# Shaping a minibinder for an MftR domain

An arginine stands out at one end of a largely hydrophobic site on the target, an MftR C-terminal domain-containing protein from Pseudonocardia. A 75-residue minibinder lays two helices across this site.

Target sequence: MLLARLRVDIGTVEVTFRETPAAVPLAELLTRAVDAVVADPAAFGRFADVVLAVPPLRALYLGMLADFEDALRGLIGHRLRIPPEGERARLLAAAAVAGYRVGLEAWMTMEPRPDLGHVLRRTVTALVEPLTRAPSE

Starting binder: SRARLEMYGELFIKVNAALDELDEAKAKVKDDDDVAELEKETLEKITEIAKAAQVENREIMKKEAEEADDDDDDD

Predicted starting complex, target first:
């Protein structure tokens, strides 16, 4: 498989949600999902430069993140057995996507670029983990 | 939406293919001006790929909106 892809499709995240035992905290599950999404960091570097230089591609990227957030909200609601349209599910999904976006865009500007997975796990966890400490029913 | 997720995947495949073609073309030239022209041509190609994906995205959104309206017509 020599075709590198930006793995922002929700299918990869859906598999992680299904395969991760229910006892695993959501923040840990999301780090596993990040690892699956960024399986080819070299491809991200080249794509990152093009996204910044091509306005219609950047617009599609932002729309993709919005679609991802909507799908993730549903997955979180189902996993935590809370309403997916409720404030808690919305906050958790928004925090995860915000952490991903901020981490990815910061990584794009770093020289030399560090491990992308490390950056994304850090920024996603920083926003999501405090929100997961409250009991979920 | 499955259709939009598939569109994003195809977009990524096409962009990476253009970048792979650029790498292959750059390996065959020695002049910095020739490299810059190849990069410019590739960015133009990627711009057209993205514009076509924007059109496809609008059609997907239009279709999904029409399906939602059909569900509301019970009366």
């Amino acid at each position: 498989m020599l075709l590198a892809r930006l793995r922002v499709d929700i299918g990869t995240v859906e598999v992680t949600f299904r395969e991760t035992p229910a006892a695993v905290p959501l923040a840990e599950l999301l780090t596993r999902a990040v690892d699956a999404v960024v399986a080819d960091p070299a491809a991200f570097g080249r794509f990152a430069d093009v996204v910044l230089a091509v306005p219609p591609l950047r617009a599609l990227y932002l729309g993709m993140l919005a679609d991802f957030e909507d799908a993730l909200r549903g997955l979180i609601g189902h996993r935590l057995r809370i309403p997916p349209e409720g404030e808690r599910a919305r906050l958790l999904a928004a925090a995860a996507v915000a952490g991903y976006r901020v981490g990815l865009e910061a990584w794009m500007t770093m020289e030399p670029r560090p491990d992308l997975g490390h950056v994304l796990r850090r920024t996603v966890t920083a926003l999501v983990e405090p929100l997961t400490r409250a009991p979920s029913e | 939406s499955r259709a939009r997720l598939e569109m994003y995947g195809e977009l990524f495949i096409k962009v990476n293919a253009a970048l792979d073609e650029l790498d292959e073309a750059k390996a065959k030239v020695k002049d910095d001006d020739d490299v810059a022209e190849l990069e410019k041509e590739t960015l133009e190609k990627i711009t057209e790929i993205a514009k076509a994906a924007q059109v496809e995205n609008r059609e997907i959104m239009k279709k999904e909106a029409e399906e939602a309206d059909d569900d509301d017509d019970d009366d």

All structures and binding changes here are computer predictions, not laboratory measurements. Each design mutates the running best, initially the starting binder. Target residues are labelled as such; all others belong to the binder.

## Around target Phe47 and Pro56

What do Val15Ser, Asn16Val and Gln54Glu do together?

Result: Predicted affinity falls sharply. Ser15 gains contact with target Phe47 and Val16 with target Leu6, but Glu54 only grazes target Pro56 and Leu60, where glutamine nestles. A charge may suit that nonpolar patch poorly.

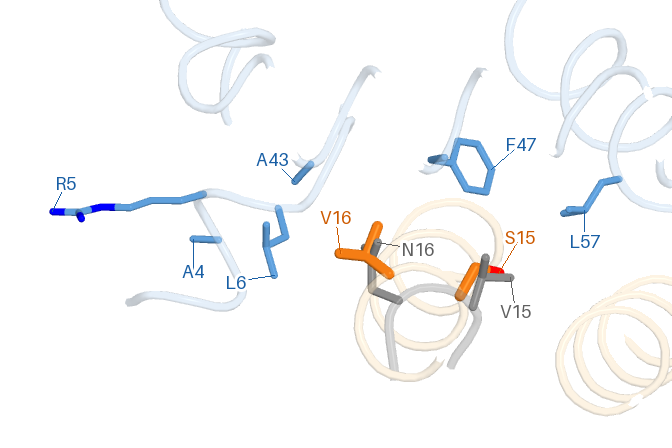
Asn16Val and Val15Ser near target Leu6 and Phe47, with old side chains gray, new ones orange and target residues blue. Here and below, any dashes link polar atoms that lie close in one sampled model; the description keeps to bonds found in a majority of the models.

How do Leu43Tyr, Ala50Tyr and Lys51Trp fare?

Result: The design underperforms badly in silico and cannot be placed reliably on the target. Little Ala50 sits against target Pro56 and Leu57, and Lys51 against the same proline, so aromatic rings may crowd this spot.

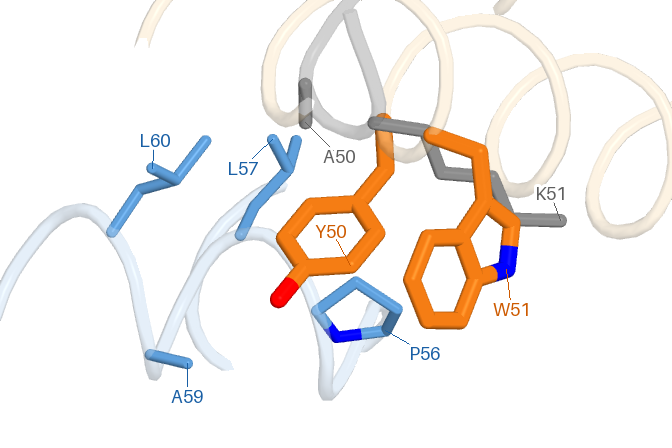
Ala50Tyr and Lys51Trp beside target Pro56 and Leu57.

What follows from Asn16Glu, Glu48Ala and Ala50Ser?

Result: Predicted affinity rises, and this becomes the running best. Ser50 keeps alanine's contacts, position 48 makes no lasting contact, and Phe12 gains target Arg7. Position 16 moves from brushing target Arg5 and Leu6 to brushing target Leu3, Ala4 and Arg46. Attraction to Arg46 on the target may help, though no mutation is tested alone.

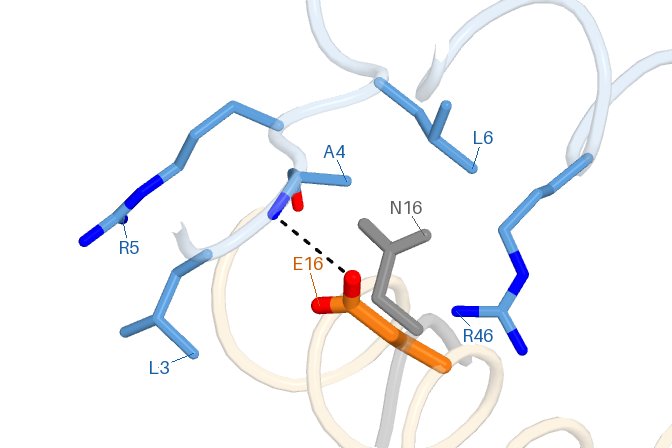
Asn16Glu near target Leu3, Ala4 and Arg46.

What about Phe12Asn, Glu16Leu, Ile46Tyr and Ser50Phe?

Result: The set is predicted to be strongly deleterious, leaving the binding geometry uncertain. Phe12 lies among target Leu6, Arg7, Phe47 and Met64, a mostly greasy pocket that small, polar asparagine probably cannot fill. Rings at 46 and 50 may add crowding.

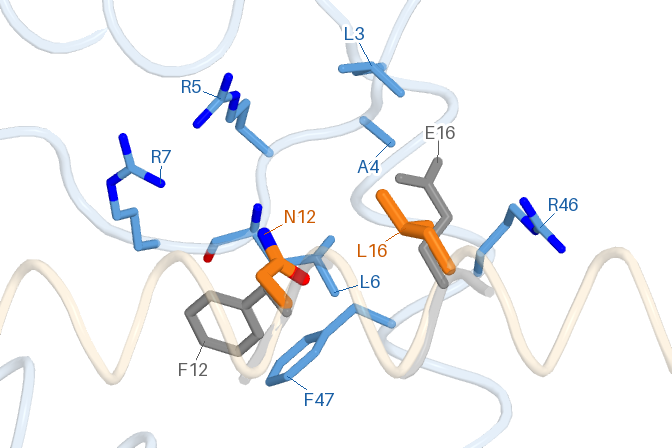
Phe12Asn and Glu16Leu, overlaid on the earlier pose, near target Leu6, Arg46 and Phe47.

## Between target Asp67 and Arg46

How does the binder respond to Tyr8Gln, Glu16Gln and Leu19Met?

Result: It underperforms in silico. Tyr8 hydrogen-bonds to target Asp67 and the backbone of target Gly63 and Met64, whereas Gln8 only rests against the methionine. Met19 keeps target Val50 but loses target Arg46. Closer contact between Gln16 and target Leu3 apparently cannot compensate.

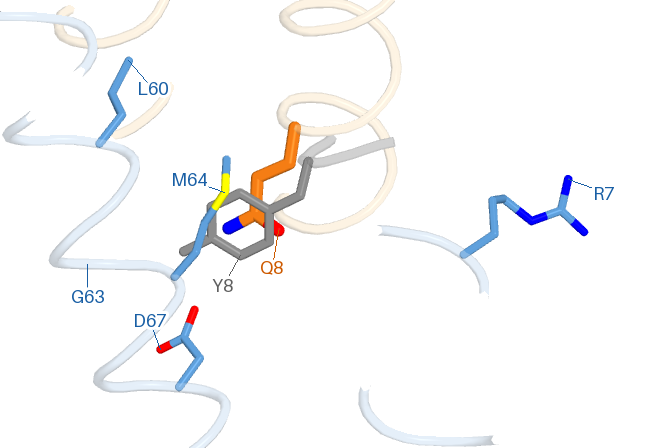
Tyr8Gln beside target Gly63, Met64 and Asp67.

Where do Phe12Val, Glu16Pro and Gln54Glu lead?

Result: Predicted affinity falls steeply, and no dependable complex emerges. Valine offers the pocket less surface than phenylalanine, proline may disrupt the first helix, and glutamate again brings charge toward target Pro56.

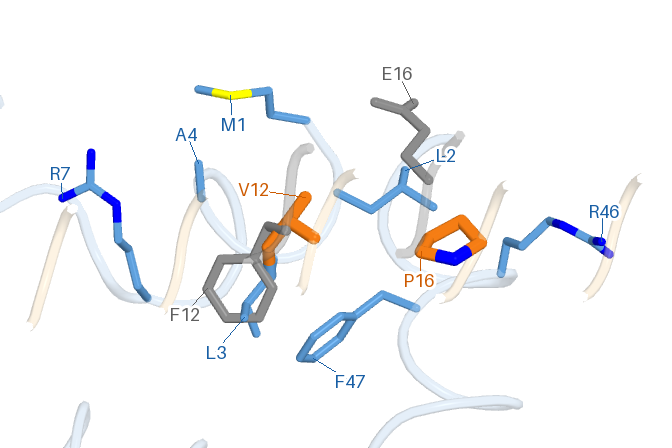
Phe12Val and Glu16Pro near target Leu3, Arg46 and Phe47.

What is the effect of Tyr8Phe, Asp20Ile and Lys51Ala?

Result: The combination is predicted to be deleterious. Phe8 still covers target Leu60 and Met64 but lacks tyrosine's hydrogen-bonding hydroxyl. Asp20's salt bridge to target Arg46 and Lys51's contact with target Pro56 also vanish, and any of these losses could matter.

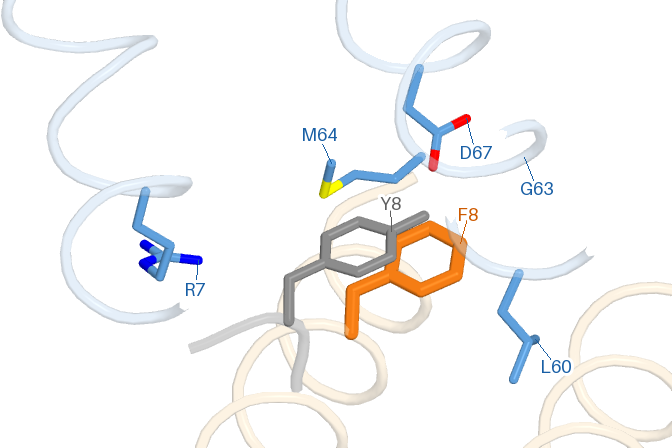
Tyr8Phe beside target Leu60, Met64 and Asp67.

How do Arg4Pro, Glu16Gln and Leu19Ile compare with the running best?

Result: They underperform by a wide margin in silico, with the binder's placement unresolved. Proline cannot reproduce Arg4's salt bridge to target Asp67, and beta-branched isoleucine may fit target Arg46 and Val50 less well than leucine.

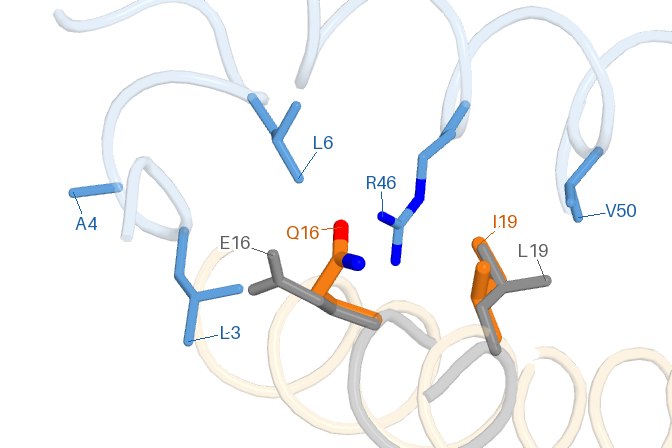
Glu16Gln and Leu19Ile near target Leu3, Arg46 and Val50.

What happens with Arg4Leu, Glu16Leu and Ile46Leu?

Result: Predicted affinity falls a long way. The binder shifts, with Leu16 meeting target Leu6 and Ala43 while Leu46 retains target Val50 and Val54. Leu4 merely skims target Asp67, suggesting that the added nonpolar contact cannot make up for the lost charge pairing.

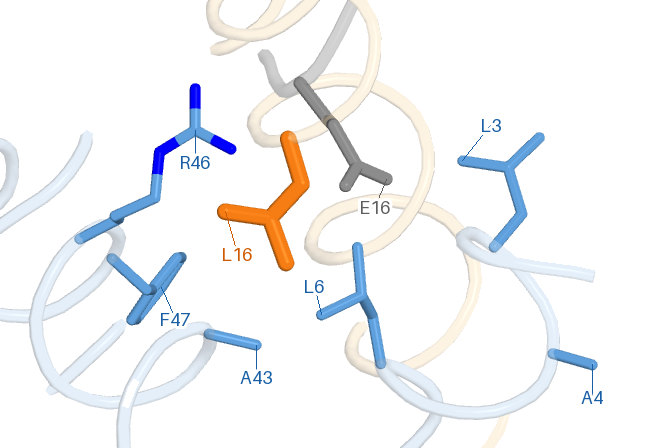
Glu16Leu near target Leu6, Ala43 and Arg46.

What comes of Tyr8Val, Gly9Gln and Leu11Met?

Result: These are predicted to be highly deleterious. Gln9 reaches target Arg7, and Met11 preserves contact with target Leu57 and Leu60. Val8, however, gives up tyrosine's hydrogen bonds and its contact with target Leu60, a plausible source of the decline.

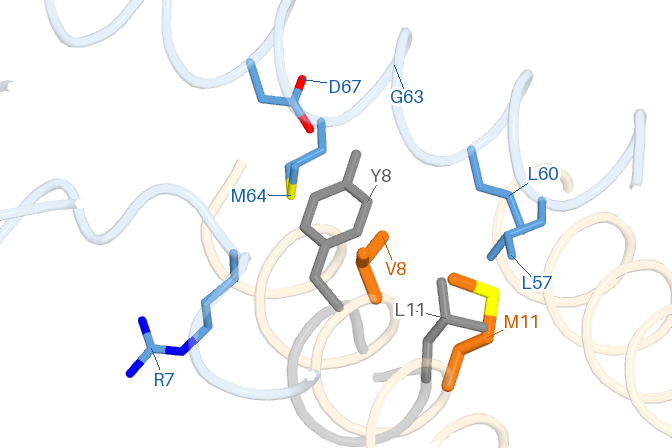
Tyr8Val and Leu11Met beside target Leu57, Leu60 and Met64.

## Around target Leu60 and Arg7

How do Leu5Thr, Met7Phe, Glu39Lys and Asp70Ala fare?

Result: The design outperforms the running best in silico and replaces it. Phe7 lies against target Leu60, which methionine hardly reaches, while position 5 trades target Ile10 for target Arg7. Tyr8 loses its hydrogen bond to target Gly63, and positions 39 and 70 have no consistent target partner. Better coverage of the leucine may explain the gain, but no design isolates it.

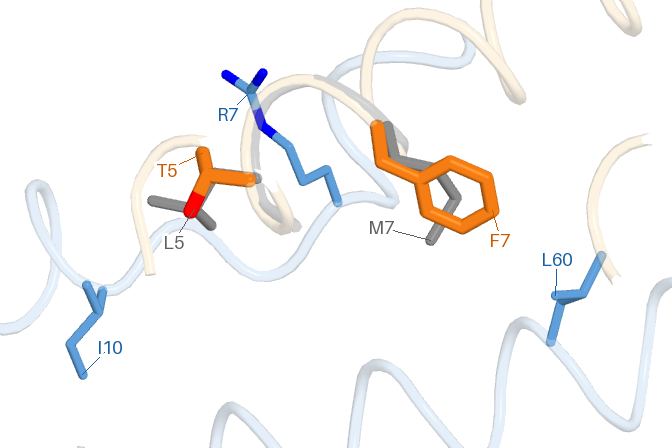
Leu5Thr and Met7Phe near target Arg7, Ile10 and Leu60.

What do Phe12Tyr, Ile13Leu, Ala53Lys and Gln54Glu bring?

Result: They bring a large fall in predicted affinity. Tyr12 keeps target Leu3 and Met64 but loses target Leu6, Arg7 and Phe47, so the pocket may not welcome a hydroxyl. Position 13 lets go of target Met1, and Val15 and Glu16 of target Leu3. Here Glu54 retains glutamine's contacts.

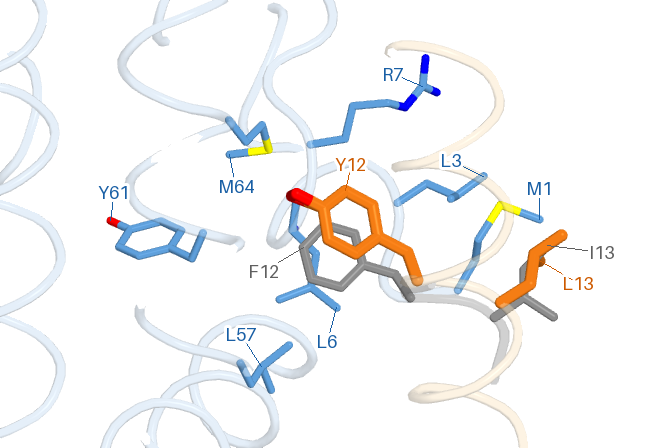
Phe12Tyr and Ile13Leu near target Met1, Leu3 and Met64.

What about Phe7Ile, Leu11Ala and Gln54Tyr?

Result: The trio underperforms in silico. All three positions loosen or lose their contact with target Leu60, and Ala11 no longer reaches target Leu57. Tyr8 gains contact nearby, but these leucines are probably left less well covered.

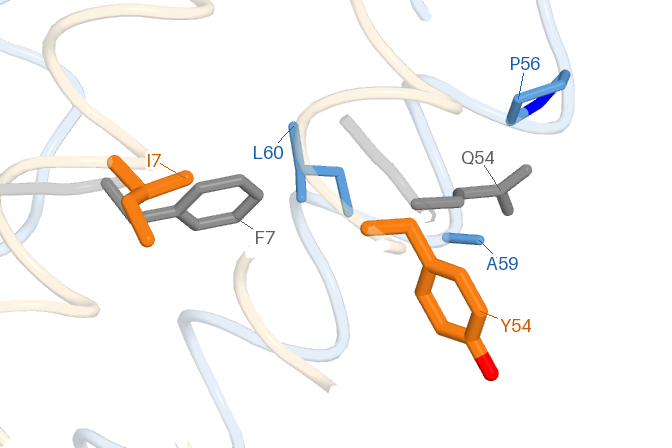
Gln54Tyr and Phe7Ile beside target Pro56, Ala59 and Leu60.

How does the binder take Arg4Phe, Leu11Arg, Glu16Leu and Lys51Trp?

Result: Predicted affinity falls heavily, and the modelled arrangement is unreliable. Arg11 would push a charge against target Leu57 and Leu60, and Phe4 cannot pair with target Asp67. In the running best, Glu16 forms a salt bridge with target Arg46 and hydrogen-bonds to the backbone of target Met1, Leu2 and Leu3. A leucine side chain can do neither.

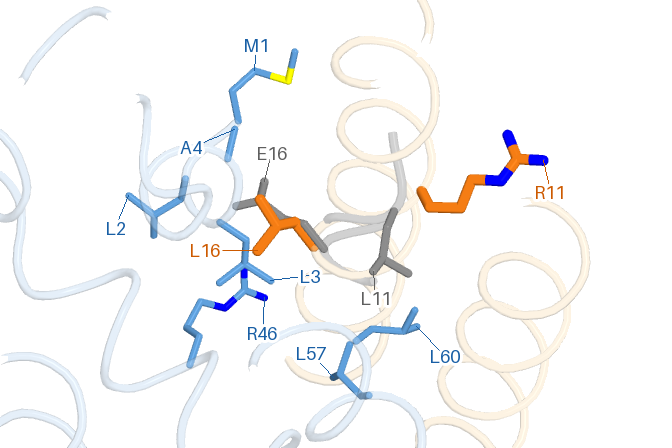
Glu16Leu and Leu11Arg, overlaid on the earlier pose, near target Leu3, Arg46 and Leu60.

## The pocket by the target's N-terminus

What follows from Phe12Ile, Leu19Tyr and Gln54Phe?

Result: The mutations are predicted to be severely deleterious. With no trustworthy complex, the explanation is tentative: isoleucine may underfill the pocket by target Phe47, while the new rings may crowd target Val50 and Pro56.

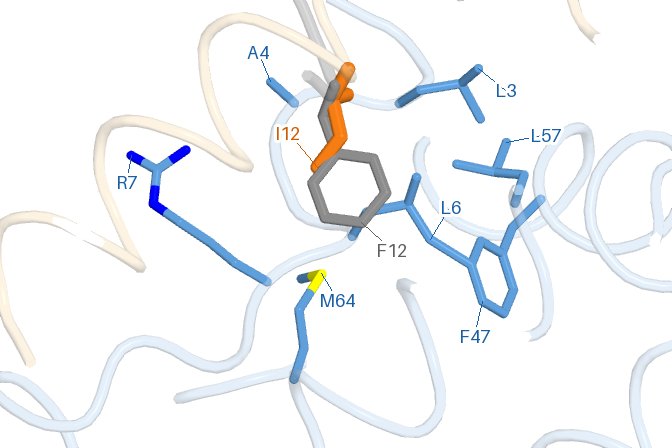
Phe12Ile among target Leu3, Leu6, Phe47 and Met64.

Where do Phe7Leu, Phe12Met, Asp23Ser and Ile46Arg lead?

Result: The design greatly underperforms in silico, and its docking is unclear. The rings at 7 and 12 disappear, along with Asp23's salt bridge to target Arg46. The binder's new arginine would face target Val50 and Val54, probably poor company for a charge.

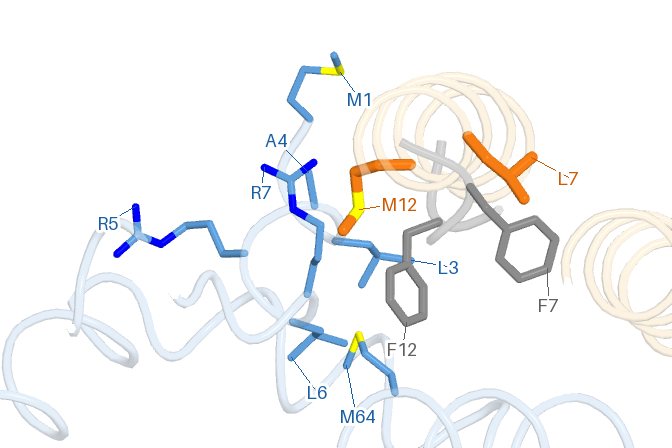
Phe12Met and Phe7Leu, overlaid on the earlier pose, near target Leu3, Leu6 and Met64.

What happens with Phe12Val, Glu16Lys and Ile46Glu?

Result: Predicted affinity falls drastically, with no clear binding mode. Besides the smaller side chain at 12, Lys16 may repel target Arg46, and Glu46 would set a charge against the target's valines.

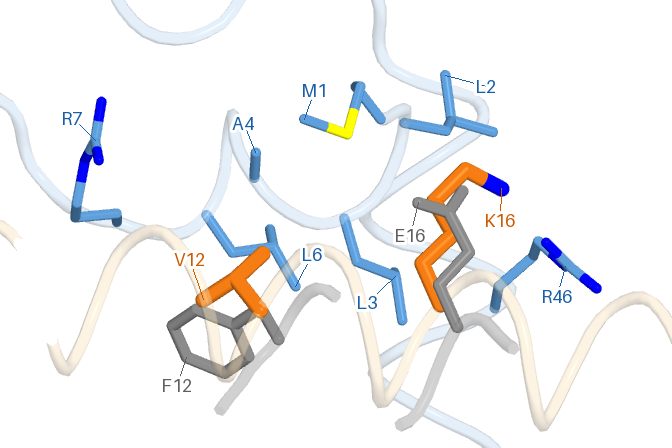
Phe12Val and Glu16Lys, overlaid on the earlier pose, near target Leu3, Leu6 and Arg46.

What is the effect of Phe12Ile, Glu16Ile and Asp23Glu?

Result: The set is predicted to be deleterious. Both isoleucines meet target Leu6 and Phe47, but position 12 loses its other partners, Glu16's polar bonds disappear, and Glu23 scarcely reaches target Arg46. Nonpolar contact seems only a partial substitute.

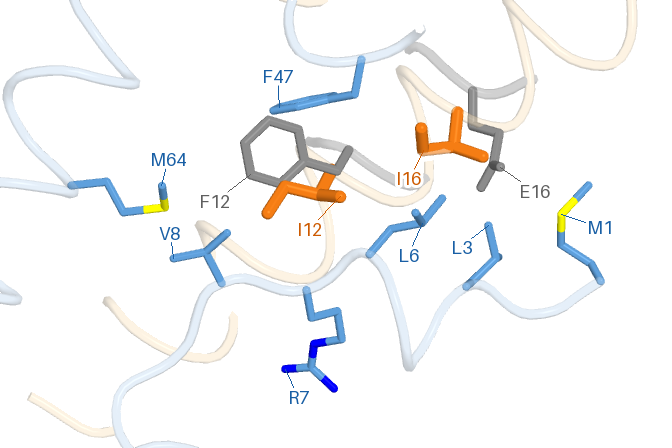
Phe12Ile and Glu16Ile near target Leu3, Leu6 and Phe47.

## The whole interface

The overall best carries Leu5Thr, Met7Phe, Asn16Glu, Glu39Lys, Glu48Ala, Ala50Ser and Asp70Ala. It far outperforms the starting binder in silico, and its interface is predicted with confidence.

Final binder: SRARTEFYGELFIKVEAALDELDEAKAKVKDDDDVAELKKETLEKITAISKAAQVENREIMKKEAEEADADDDDD

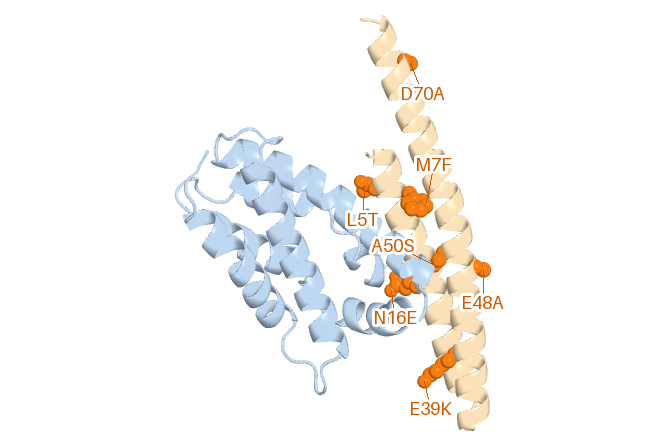
The final complex, with the target pale blue, the binder pale orange and side chains that differ from the start as orange spheres.

Because mutations come in groups, each position's preference is an inference. The predictions favor a hydrophobic centre: Phe12 in the pocket by target Phe47, Phe7 and Leu11 over target Leu60, and Leu19 and Ile46 against target Val50. Beside target Pro56, they favor a small residue at 50 and neutral glutamine at 54.

Around that centre, they favor matched polar groups: Glu16, Asp20 and Asp23 at target Arg46, Arg4 opposite target Asp67, and Tyr8 bonding to the target's backbone. They disfavor replacing Phe12 or Tyr8, giving up salt bridges, placing charges on nonpolar patches, putting proline in the first helix, and adding bulky rings at 50, 51 or 54.